Shaping a nanobody against an archaeal OB domain

Our target is an OB domain-containing protein from a Theionarchaea archaeon, possibly a single domain of it: MRWEDNIPVINWRDAHKYYNQYVIVEGTIVDTFNSGNVCFLNFHTDYQYFTAVIFACDFPGFLMSPEVFYCGKKVYIIGIIKEYNGSPEIIVKTPQQIRVIRKGGWLYRLQ

Our starting binder is this nanobody: QVQLVESGGGLVRPGGSLRLSCAASGSISSFVFMGWYRQAPGKQRELVARIALNGKTNYADSVKGRFTISRDNAKNAVYLQMNSLKPEDTAVYYCNAVRANGGYYDYWGQGTQVTVSS

Predicted starting complex, target first:
Amino acid sequence: MRWEDNIPVINWRDAHKYYNQYVIVEGTIVDTFNSGNVCFLNFHTDYQYFTAVIFACDFPGFLMSPEVFYCGKKVYIIGIIKEYNGSPEIIVKTPQQIRVIRKGGWLYRLQ
Amino acid sequence: QVQLVESGGGLVRPGGSLRLSCAASGSISSFVFMGWYRQAPGKQRELVARIALNGKTNYADSVKGRFTISRDNAKNAVYLQMNSLKPEDTAVYYCNAVRANGGYYDYWGQGTQVTVSS
């Protein structure tokens, strides 16, 4: 899946400024939790910060359990930021919404 | 049908403590979140504390260090221990439970009054 060049790229800490906007969120997934019905990919241990949410109906589209695969990974996540109980989230329906940023060979780190 | 019943509210002096309880009619293991919200007269309802199914907690900044949320699956209950109470904590406190199944489904108790006054 190809992402358009004009989509804003934001840090996960700023997600609360972008409700109802289509964006690319950058960050490292530091914690994950799968209840069997929902999977949270968290960028902070406090759930009030931005999270990526996968509902169980979409689990079959992922090759591996998302909570195992994405934990500890630096990622871009594309989608519409929604507000749930004061917290920003992107509901992820397909793995094509998540791009893992890998350091390998000559992959450069911006910063 | 899910029913949530709060108890433990009341009148307390500043600096005092209260423990709120929320008993659920269904198994609390089916909820991804349980928590407490409060609403003071003329103000919006606000999150006070939330506990996830995996035990992870979240607190409003105004209550951090003073309030503690916990759950007891054997008693099918969620608790809010409120210490060092201030007049600003005066509100109706609502128990909330959230089921996630293709979307979020919120359930609410009727509320219990907490009044902090001399």
């Amino acid at each position: 899946m190809r992402w358009e060049d004009n989509i804003p790229v934001i840090n996960w800490r700023d997600a609360h400024k972008y409700y109802n906007q289509y964006v690319i969120v950058e960050g490292t997934i530091v914690d994950t939790f799968n209840s069997g019905n929902v999977c949270f990919l968290n960028f902070h241990t406090d759930y009030q910060y931005f999270t990526a949410v996968i509902f169980a109906c979409d689990f079959p589209g992922f090759l591996m359990s998302p909570e195992v695969f994405y934990c500890g990974k630096k990622v871009y996540i594309i989608g519409i930021i929604k507000e749930y109980n004061g917290s920003p989230e992107i509901i992820v329906k397909t793995p094509q919404q998540i791009r893992v940023i890998r350091k390998g060979g000559w992959l450069y780190r911006l910063q | 049908q899910v029913q949530l019943v709060e108890s433990g509210g009341g009148l307390v002096r500043p600096g005092g403590s209260l423990r709120l309880s929320c008993a659920a009619s269904g198994s609390i293991s089916s909820f991804v979140f349980m928590g407490w919200y409060r609403q003071a007269p003329g103000k919006q309802r606000e999150l006070v504390a939330r506990i996830a199914l995996n035990g992870k907690t979240n607190y409003a900044d105004s209550v951090k260090g003073r309030f503690t949320i916990s759950r007891d699956n054997a008693k099918n209950a969620v608790y809010l221990q409120m210490n060092s109470l201030k007049p600003e904590d005066t509100a109706v406190y609502y128990c909330n439970a959230v089921r996630a199944n293709g979307g979020y489904y919120d359930y609410w108790g009727q509320g219990t009054q907490v009044t902090v006054s001399s």

The site combines strands and loops of the target. The strands contribute Asp31, Phe33, Val38, Phe40, Asn42, Val53, Phe55, Tyr84, Ser87 and Glu89, and the loops add Ser35, Asn37, the stretch from Thr45 to Gln48, and Asn85. At the outset, the nanobody's CDR1 lies against the target's Val38, Phe40 and Tyr47, its CDR2 reaches Asp31, Phe33 and the loop around Tyr47, and its CDR3 covers Val38, Phe55, Tyr84 and Glu89.

We number each chain sequentially, without an antibody numbering scheme. All the complexes here are computed models, and all the binding outcomes are predictions drawn from them, with nothing measured. Each mutant is made from the best design so far and compared with it.

We begin in CDR2, changing the binder's Asn54 to Asp, and this is predicted to boost binding greatly. Asparagine rests against the target's Phe33 and hydrogen bonds to its Tyr47. Aspartate does both and also settles against Tyr47. The two side chains are nearly the same shape, but a carboxylate is a stronger acceptor for a tyrosine hydroxyl, which may explain the gain. This mutant becomes the best design so far.

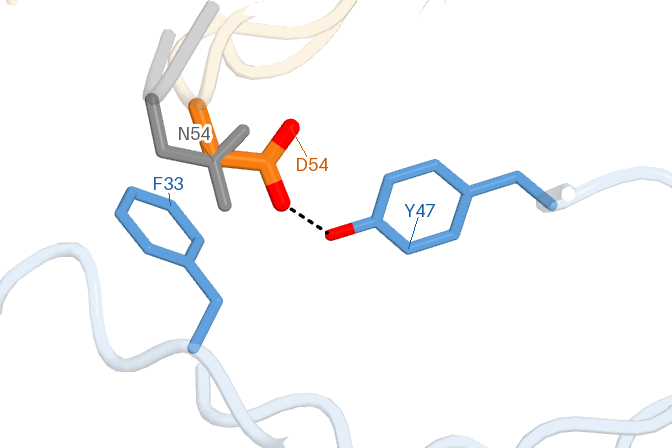
Asn54 to Asp beside the target's Phe33 and Tyr47, with the old side chain in gray, the new one in orange and target residues in blue. Throughout, dashed lines are the polar contacts of just the one model drawn; the description keeps to bonds found in a majority of the models.

The next mutant combines Asn58 to Ser in CDR2 with Val98 to Thr and Gly102 to Ala in CDR3, and it ranks higher. Ser58 keeps the hydrogen bond to the target's Asp46 and adds contact with Gln48. That glutamine now also meets the binder's Leu47 and hydrogen bonds to the backbone of its Tyr59. Thr98 lies against the target's Tyr84 as valine did, but adds a hydrogen bond, and the binder's Asp106 now leans on that tyrosine too. Position 102 only grazes the target's Phe55, before and after. We cannot divide the credit from this mutant alone, and all three replacements carry forward.

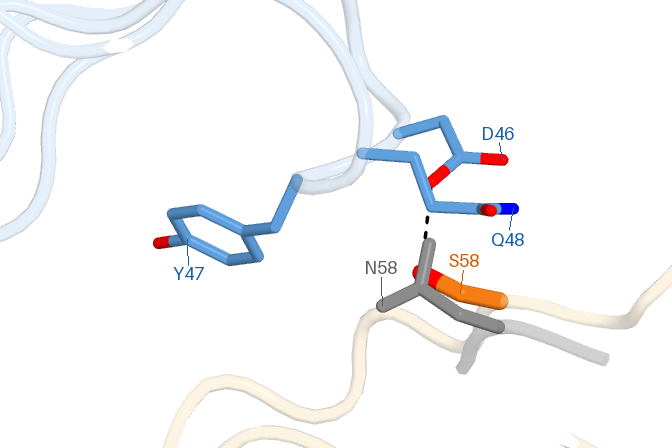
Asn58 to Ser, shown with the target's Asp46, Tyr47 and Gln48.

Now we take Ser58 to Pro and Tyr59 to Phe in CDR2, along with Gly103 to Tyr in CDR3. By the model, this mutant is much less likely to bind. Proline stays against the target's Gln48 but has no hydroxyl for Asp46, and that hydrogen bond disappears. Position 59 keeps its bond to Gln48, which comes from the backbone, and the new ring at 103 hardly reaches the target's Phe55. Proline is the natural suspect, though it is not tested alone. We keep none of these.

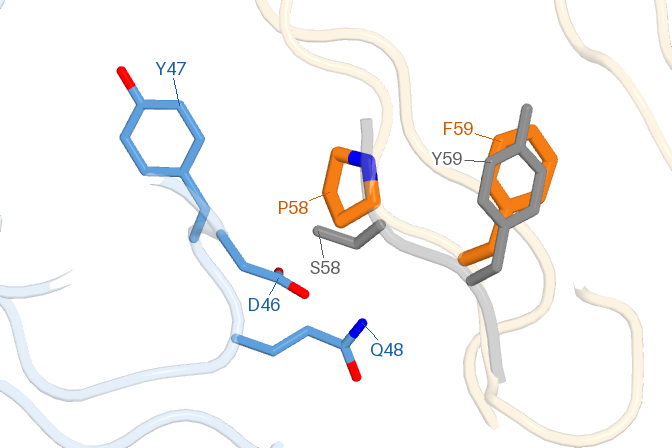
Ser58 to Pro and Tyr59 to Phe, with the target's Asp46, Tyr47 and Gln48.

Changing Ser58 to Asn, its original identity, is predicted to diminish binding. Although asparagine bonded to the target's Asp46 in the starting design, here it only brushes Asp46 and Gln48. The binder's Leu47 and Tyr59 lose their hold on Gln48 as well. So serine does contribute in its own right, perhaps because its shorter side chain lets this target loop come closer. Serine stays.

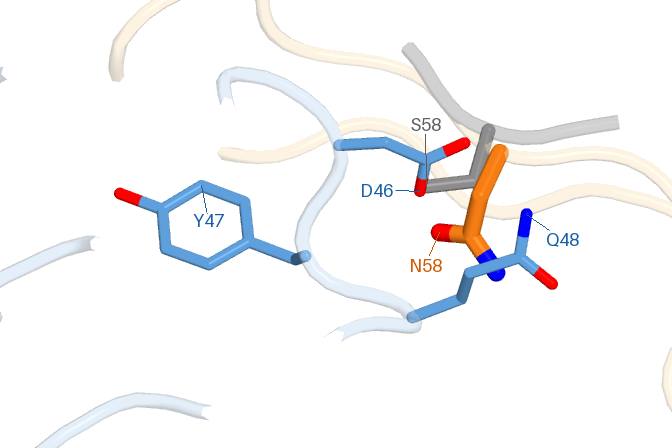
Ser58 to Asn next to Asp46, Tyr47 and Gln48 of the target.

Over in CDR1, Val32 to Ile is predicted to be beneficial. In the best design so far, valine only skims the target's Ser35, Val38 and Phe40. Isoleucine, one carbon larger, sits firmly against Phe33, Val38 and Phe40 of the target. It appears to fill spare room in a hydrophobic patch while keeping valine's branch near the backbone. We carry Ile32 forward.

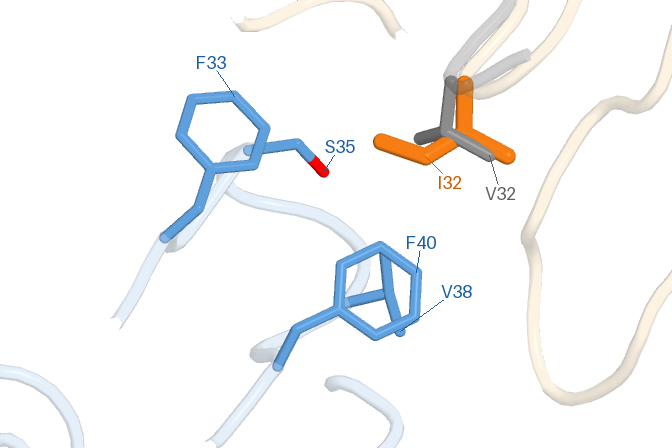
Val32 to Ile among the target's Phe33, Ser35, Val38 and Phe40.

At the same position, Ile32 to Leu ranks lower. Leucine still meets the target's Val38 and Phe40 but lets go of its Phe33. These side chains are isomers, so shape is the likely reason: leucine branches one carbon farther out and puts its bulk in a different place. We stay with isoleucine.

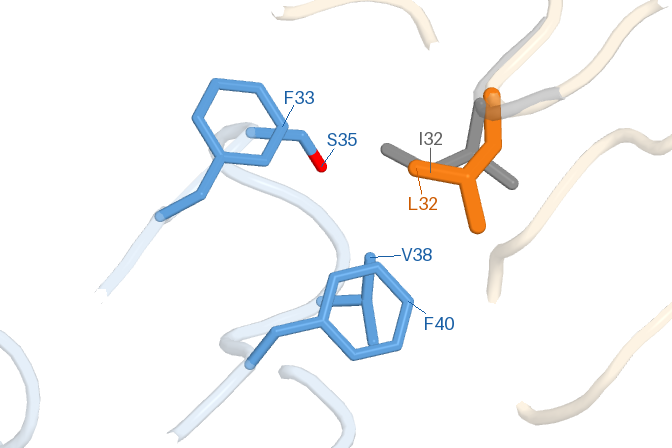
Ile32 to Leu, with target residues Phe33, Ser35, Val38 and Phe40.

Next come Ala52 to Glu and Asp54 to Tyr in CDR2, together with Tyr104 to Lys in CDR3, and the predicted effect is strongly deleterious. The model cannot place this mutant reliably, so we can only reason from what it gives up. Ala52 and Asp54 both lie against the target's Tyr47, where larger side chains could crowd the fit. Tyr104 spans the target's Phe55, Tyr84 and Glu89. Lysine might pair with that glutamate, but it has no ring to offer the aromatics. Any of the three could be responsible, and all are dropped.

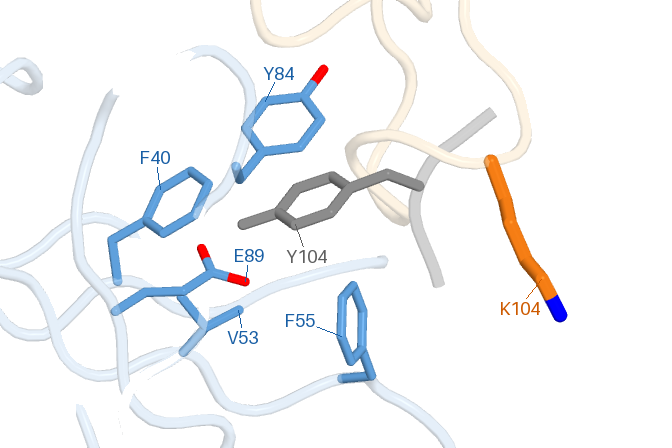
Tyr104 to Lys, laid onto the earlier design's pose, with the target's Phe40, Val53, Phe55, Tyr84 and Glu89.

Tyr104 to Thr, on its own, is predicted to diminish binding sharply. Threonine retains contact with the target's Tyr84 but loses Phe55 and Glu89, including the hydrogen bond to the glutamate. It has a hydroxyl, as tyrosine does, but apparently lacks the reach to deliver it and the flat surface to cover the neighboring aromatics. Tyrosine remains.

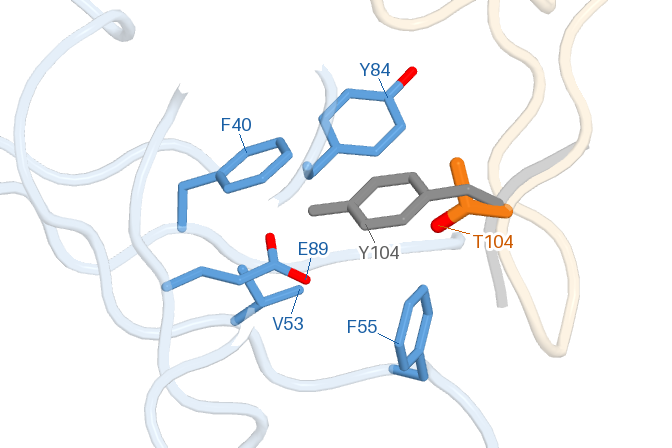
Tyr104 to Thr facing Phe40, Val53, Phe55, Tyr84 and Glu89 of the target.

Back in CDR2, Ser58 to Ala ranks far lower. Alanine still touches the target's Gln48, but the hydrogen bond to Asp46 is gone, and the binder's Leu47 slips off Gln48. Since this replacement removes only a hydroxyl, we can infer that being small is not enough here and the polar group matters. We keep serine.

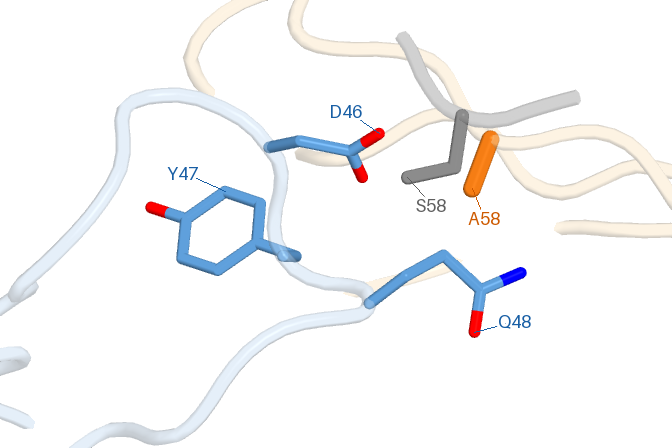
Ser58 to Ala alongside the target's Asp46, Tyr47 and Gln48.

With Asp54 to Thr, the model finds the nanobody much less likely to bind. Threonine stays on the target's Phe33 but neither bonds to Tyr47 nor rests against it. Elsewhere, the binder's Tyr37, Leu47 and Lys56 lose contact with the target's Asn85, Gln48 and Thr45, respectively, although the binder's Ala100 gains Phe55. Notice that Asp54 sits near the target's Asp31, a like charge, and removing that apparent conflict does not pay. The hold on Tyr47 seems to be worth more, and aspartate stays.

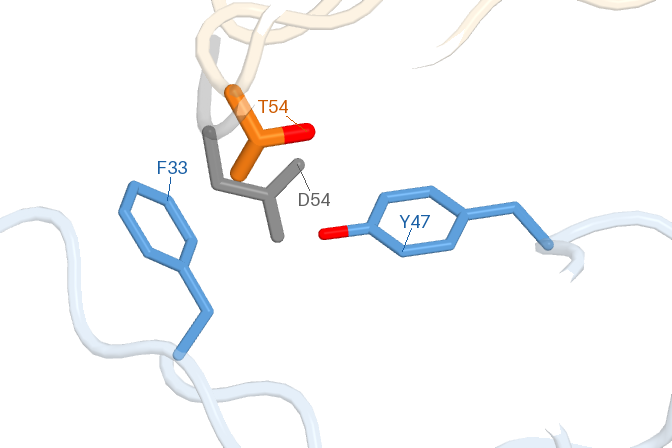
Asp54 to Thr, shown with the target's Phe33 and Tyr47.

Taking Ser58 to Gly is predicted to be strongly deleterious. Glycine makes no lasting contact with the target, so both Asp46 and Gln48 are released, and the binder's Leu47 and Tyr59 lose Gln48 too. Serine seems to steady this whole corner of the interface, and we retain it.

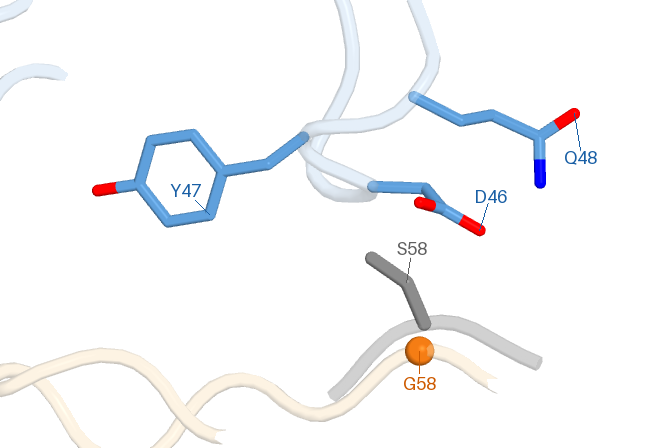
Ser58 to Gly near target residues Asp46, Tyr47 and Gln48.

In CDR3, Asp106 to Phe ranks much lower. In the best design so far, aspartate lies against the target's Tyr84 and hydrogen bonds to both Tyr84 and Asn85. Phenylalanine keeps the contact with Tyr84 but can make neither bond. An aromatic neighbor on the target does not always call for another ring, and here the polar groups appear to be what counts. We discard the replacement.

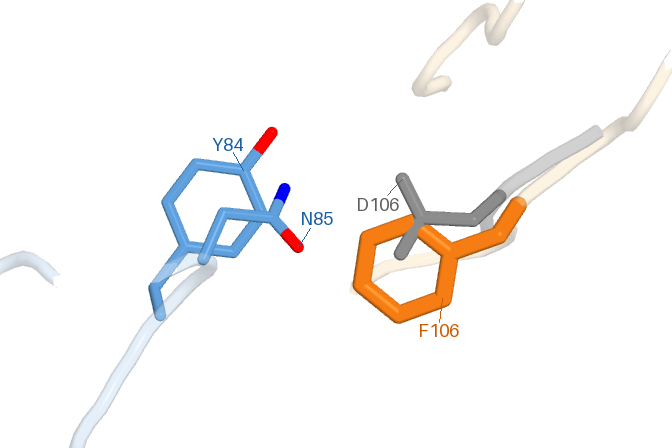
Asp106 to Phe beside the target's Tyr84 and Asn85.

For Arg50 to Ser, in CDR2, the prediction is a steep drop in binding. Arginine's long side chain hydrogen bonds to the target's Ser87, which a serine probably cannot reach. The model finds no dependable placement for this mutant, and that lost bond hardly explains so large an effect. Arginine may also fill space or support neighboring side chains. It stays.

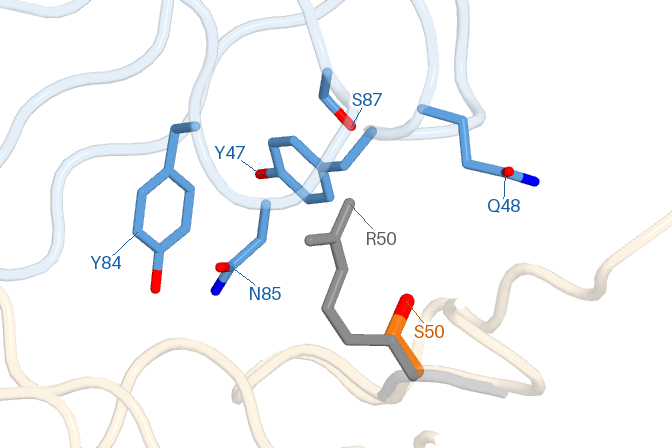
Arg50 to Ser, laid onto the earlier design's pose, with the target's Tyr47, Gln48, Tyr84, Asn85 and Ser87.

Thr98 to Ile, in CDR3, gives a mutant that the model considers less likely to bind. Isoleucine still lies against the target's Tyr84 but cannot hydrogen bond to it, and the binder's Phe33 and Asp106 no longer rest on that tyrosine. The hydroxyl may help hold Tyr84 in position, or the extra bulk may push these neighbors away. We keep threonine.

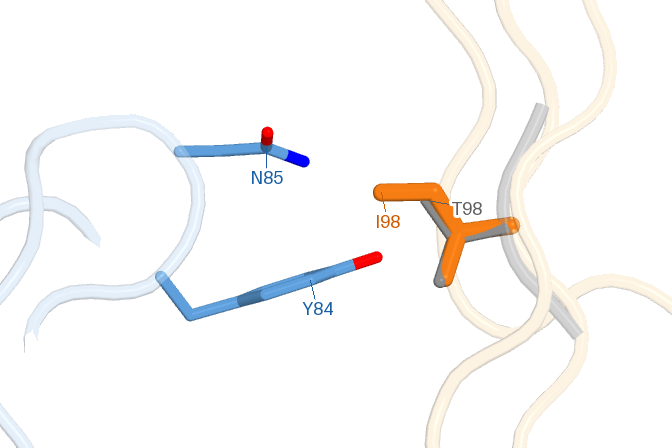
Thr98 to Ile with Tyr84 and Asn85 of the target.

Now we combine Leu53 to Ile and Tyr59 to Ser in CDR2 with Gly103 to Leu in CDR3, and the mutant ranks lower. Position 53 still meets the target's Phe33, the backbone at 59 still bonds to Gln48, and position 103 remains at the fringe of Phe55. The visible loss is between the binder's Ile32 and the target's Phe33. The contacts do not tell us which replacement is responsible, and none is kept.

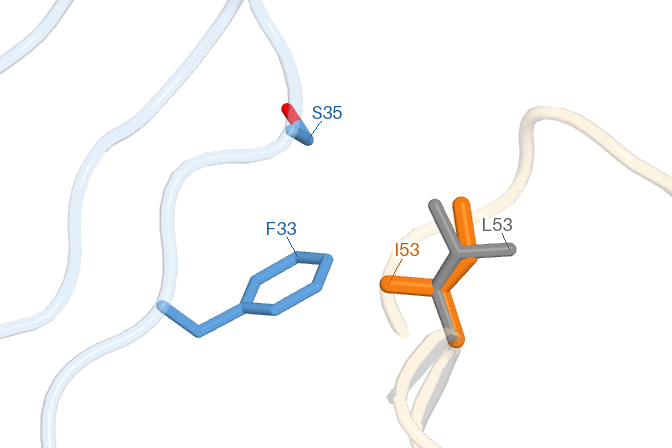
Leu53 to Ile next to the target's Phe33 and Ser35.

Lys56 to Arg, in CDR2, is predicted to diminish binding. Lysine forms a salt bridge with the target's Asp31 and lies along Thr45 and Tyr47. Arginine keeps the salt bridge and the Tyr47 contact, no longer lies along Thr45, and adds hydrogen bonds to Tyr47 and the Thr45 backbone. The contacts do not readily explain the decline, a reminder that extra hydrogen bonds do not guarantee a better prediction. Lysine remains.

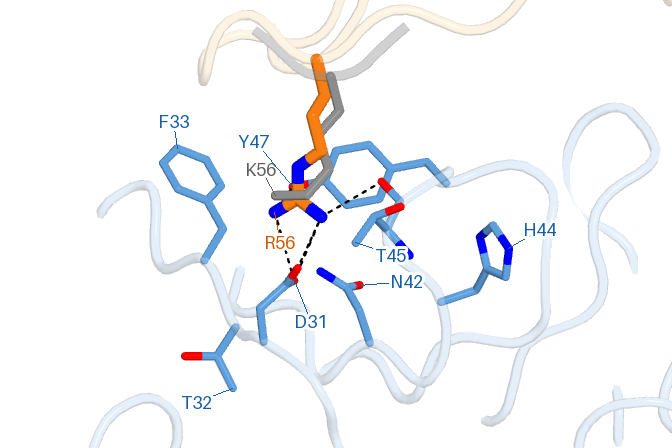
Lys56 to Arg among target residues including Asp31, Phe33, Thr45 and Tyr47.

Returning to CDR3, Tyr104 to Val is predicted to be highly deleterious. The model cannot settle on a position for this nanobody, so we have no new contacts to read. Valine lacks both the ring that covers the target's Phe55 and Tyr84 and the hydroxyl that bonds to Glu89. As with threonine, a short branched side chain seems unable to span this surface, and we keep tyrosine.

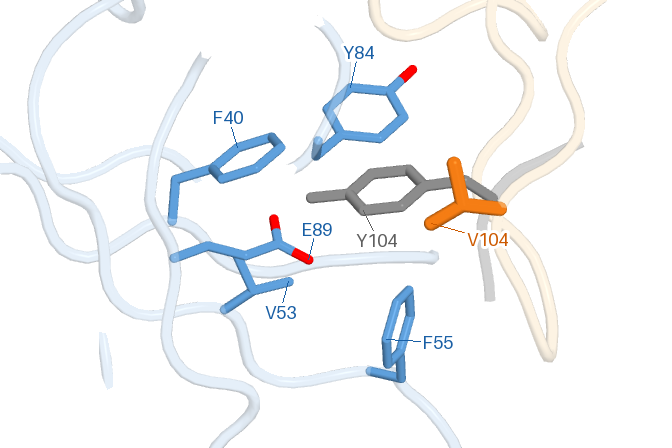
Tyr104 to Val, shown with the target's Phe40, Val53, Phe55, Tyr84 and Glu89.

The best design overall is therefore the one we reached with Val32 to Ile, which also carries Asn54 to Asp, Asn58 to Ser, Val98 to Thr and Gly102 to Ala. It ranks far higher than the start, and the model is confident about its interface. Here is its sequence: QVQLVESGGGLVRPGGSLRLSCAASGSISSFIFMGWYRQAPGKQRELVARIALDGKTSYADSVKGRFTISRDNAKNAVYLQMNSLKPEDTAVYYCNATRANAGYYDYWGQGTQVTVSS

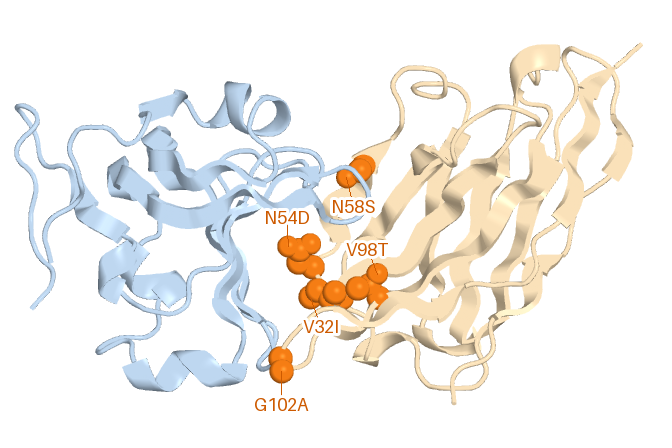
The whole final complex, with the target in pale blue, the binder in pale orange and the side chains that differ from the start as orange spheres.

So what does this target want from a binder? The predictions favor closely fitted hydrophobic contact supported by well-placed polar groups. In CDR1, that means isoleucine at 32 against the target's Phe33, Val38 and Phe40. In CDR2, it means aspartate at 54 for the target's Tyr47, serine at 58 for Asp46 and Gln48, lysine at 56 for Asp31, and arginine at 50 reaching Ser87. In CDR3, they favor tyrosine at 104 across the target's Phe55, Tyr84 and Glu89, with threonine at 98 and aspartate at 106 hydrogen bonding to Tyr84. Ala102 comes along without evidence of a benefit of its own.

The predictions disfavor shortening the side chains at 50 and 104, removing the hydroxyl at 58, and trading the polar groups at 98 and 106 for hydrophobic ones. Even modest replacements, such as leucine at 32, threonine at 54 or arginine at 56, rank lower, so in these models the exact shape and reach of a side chain matter alongside its chemical class.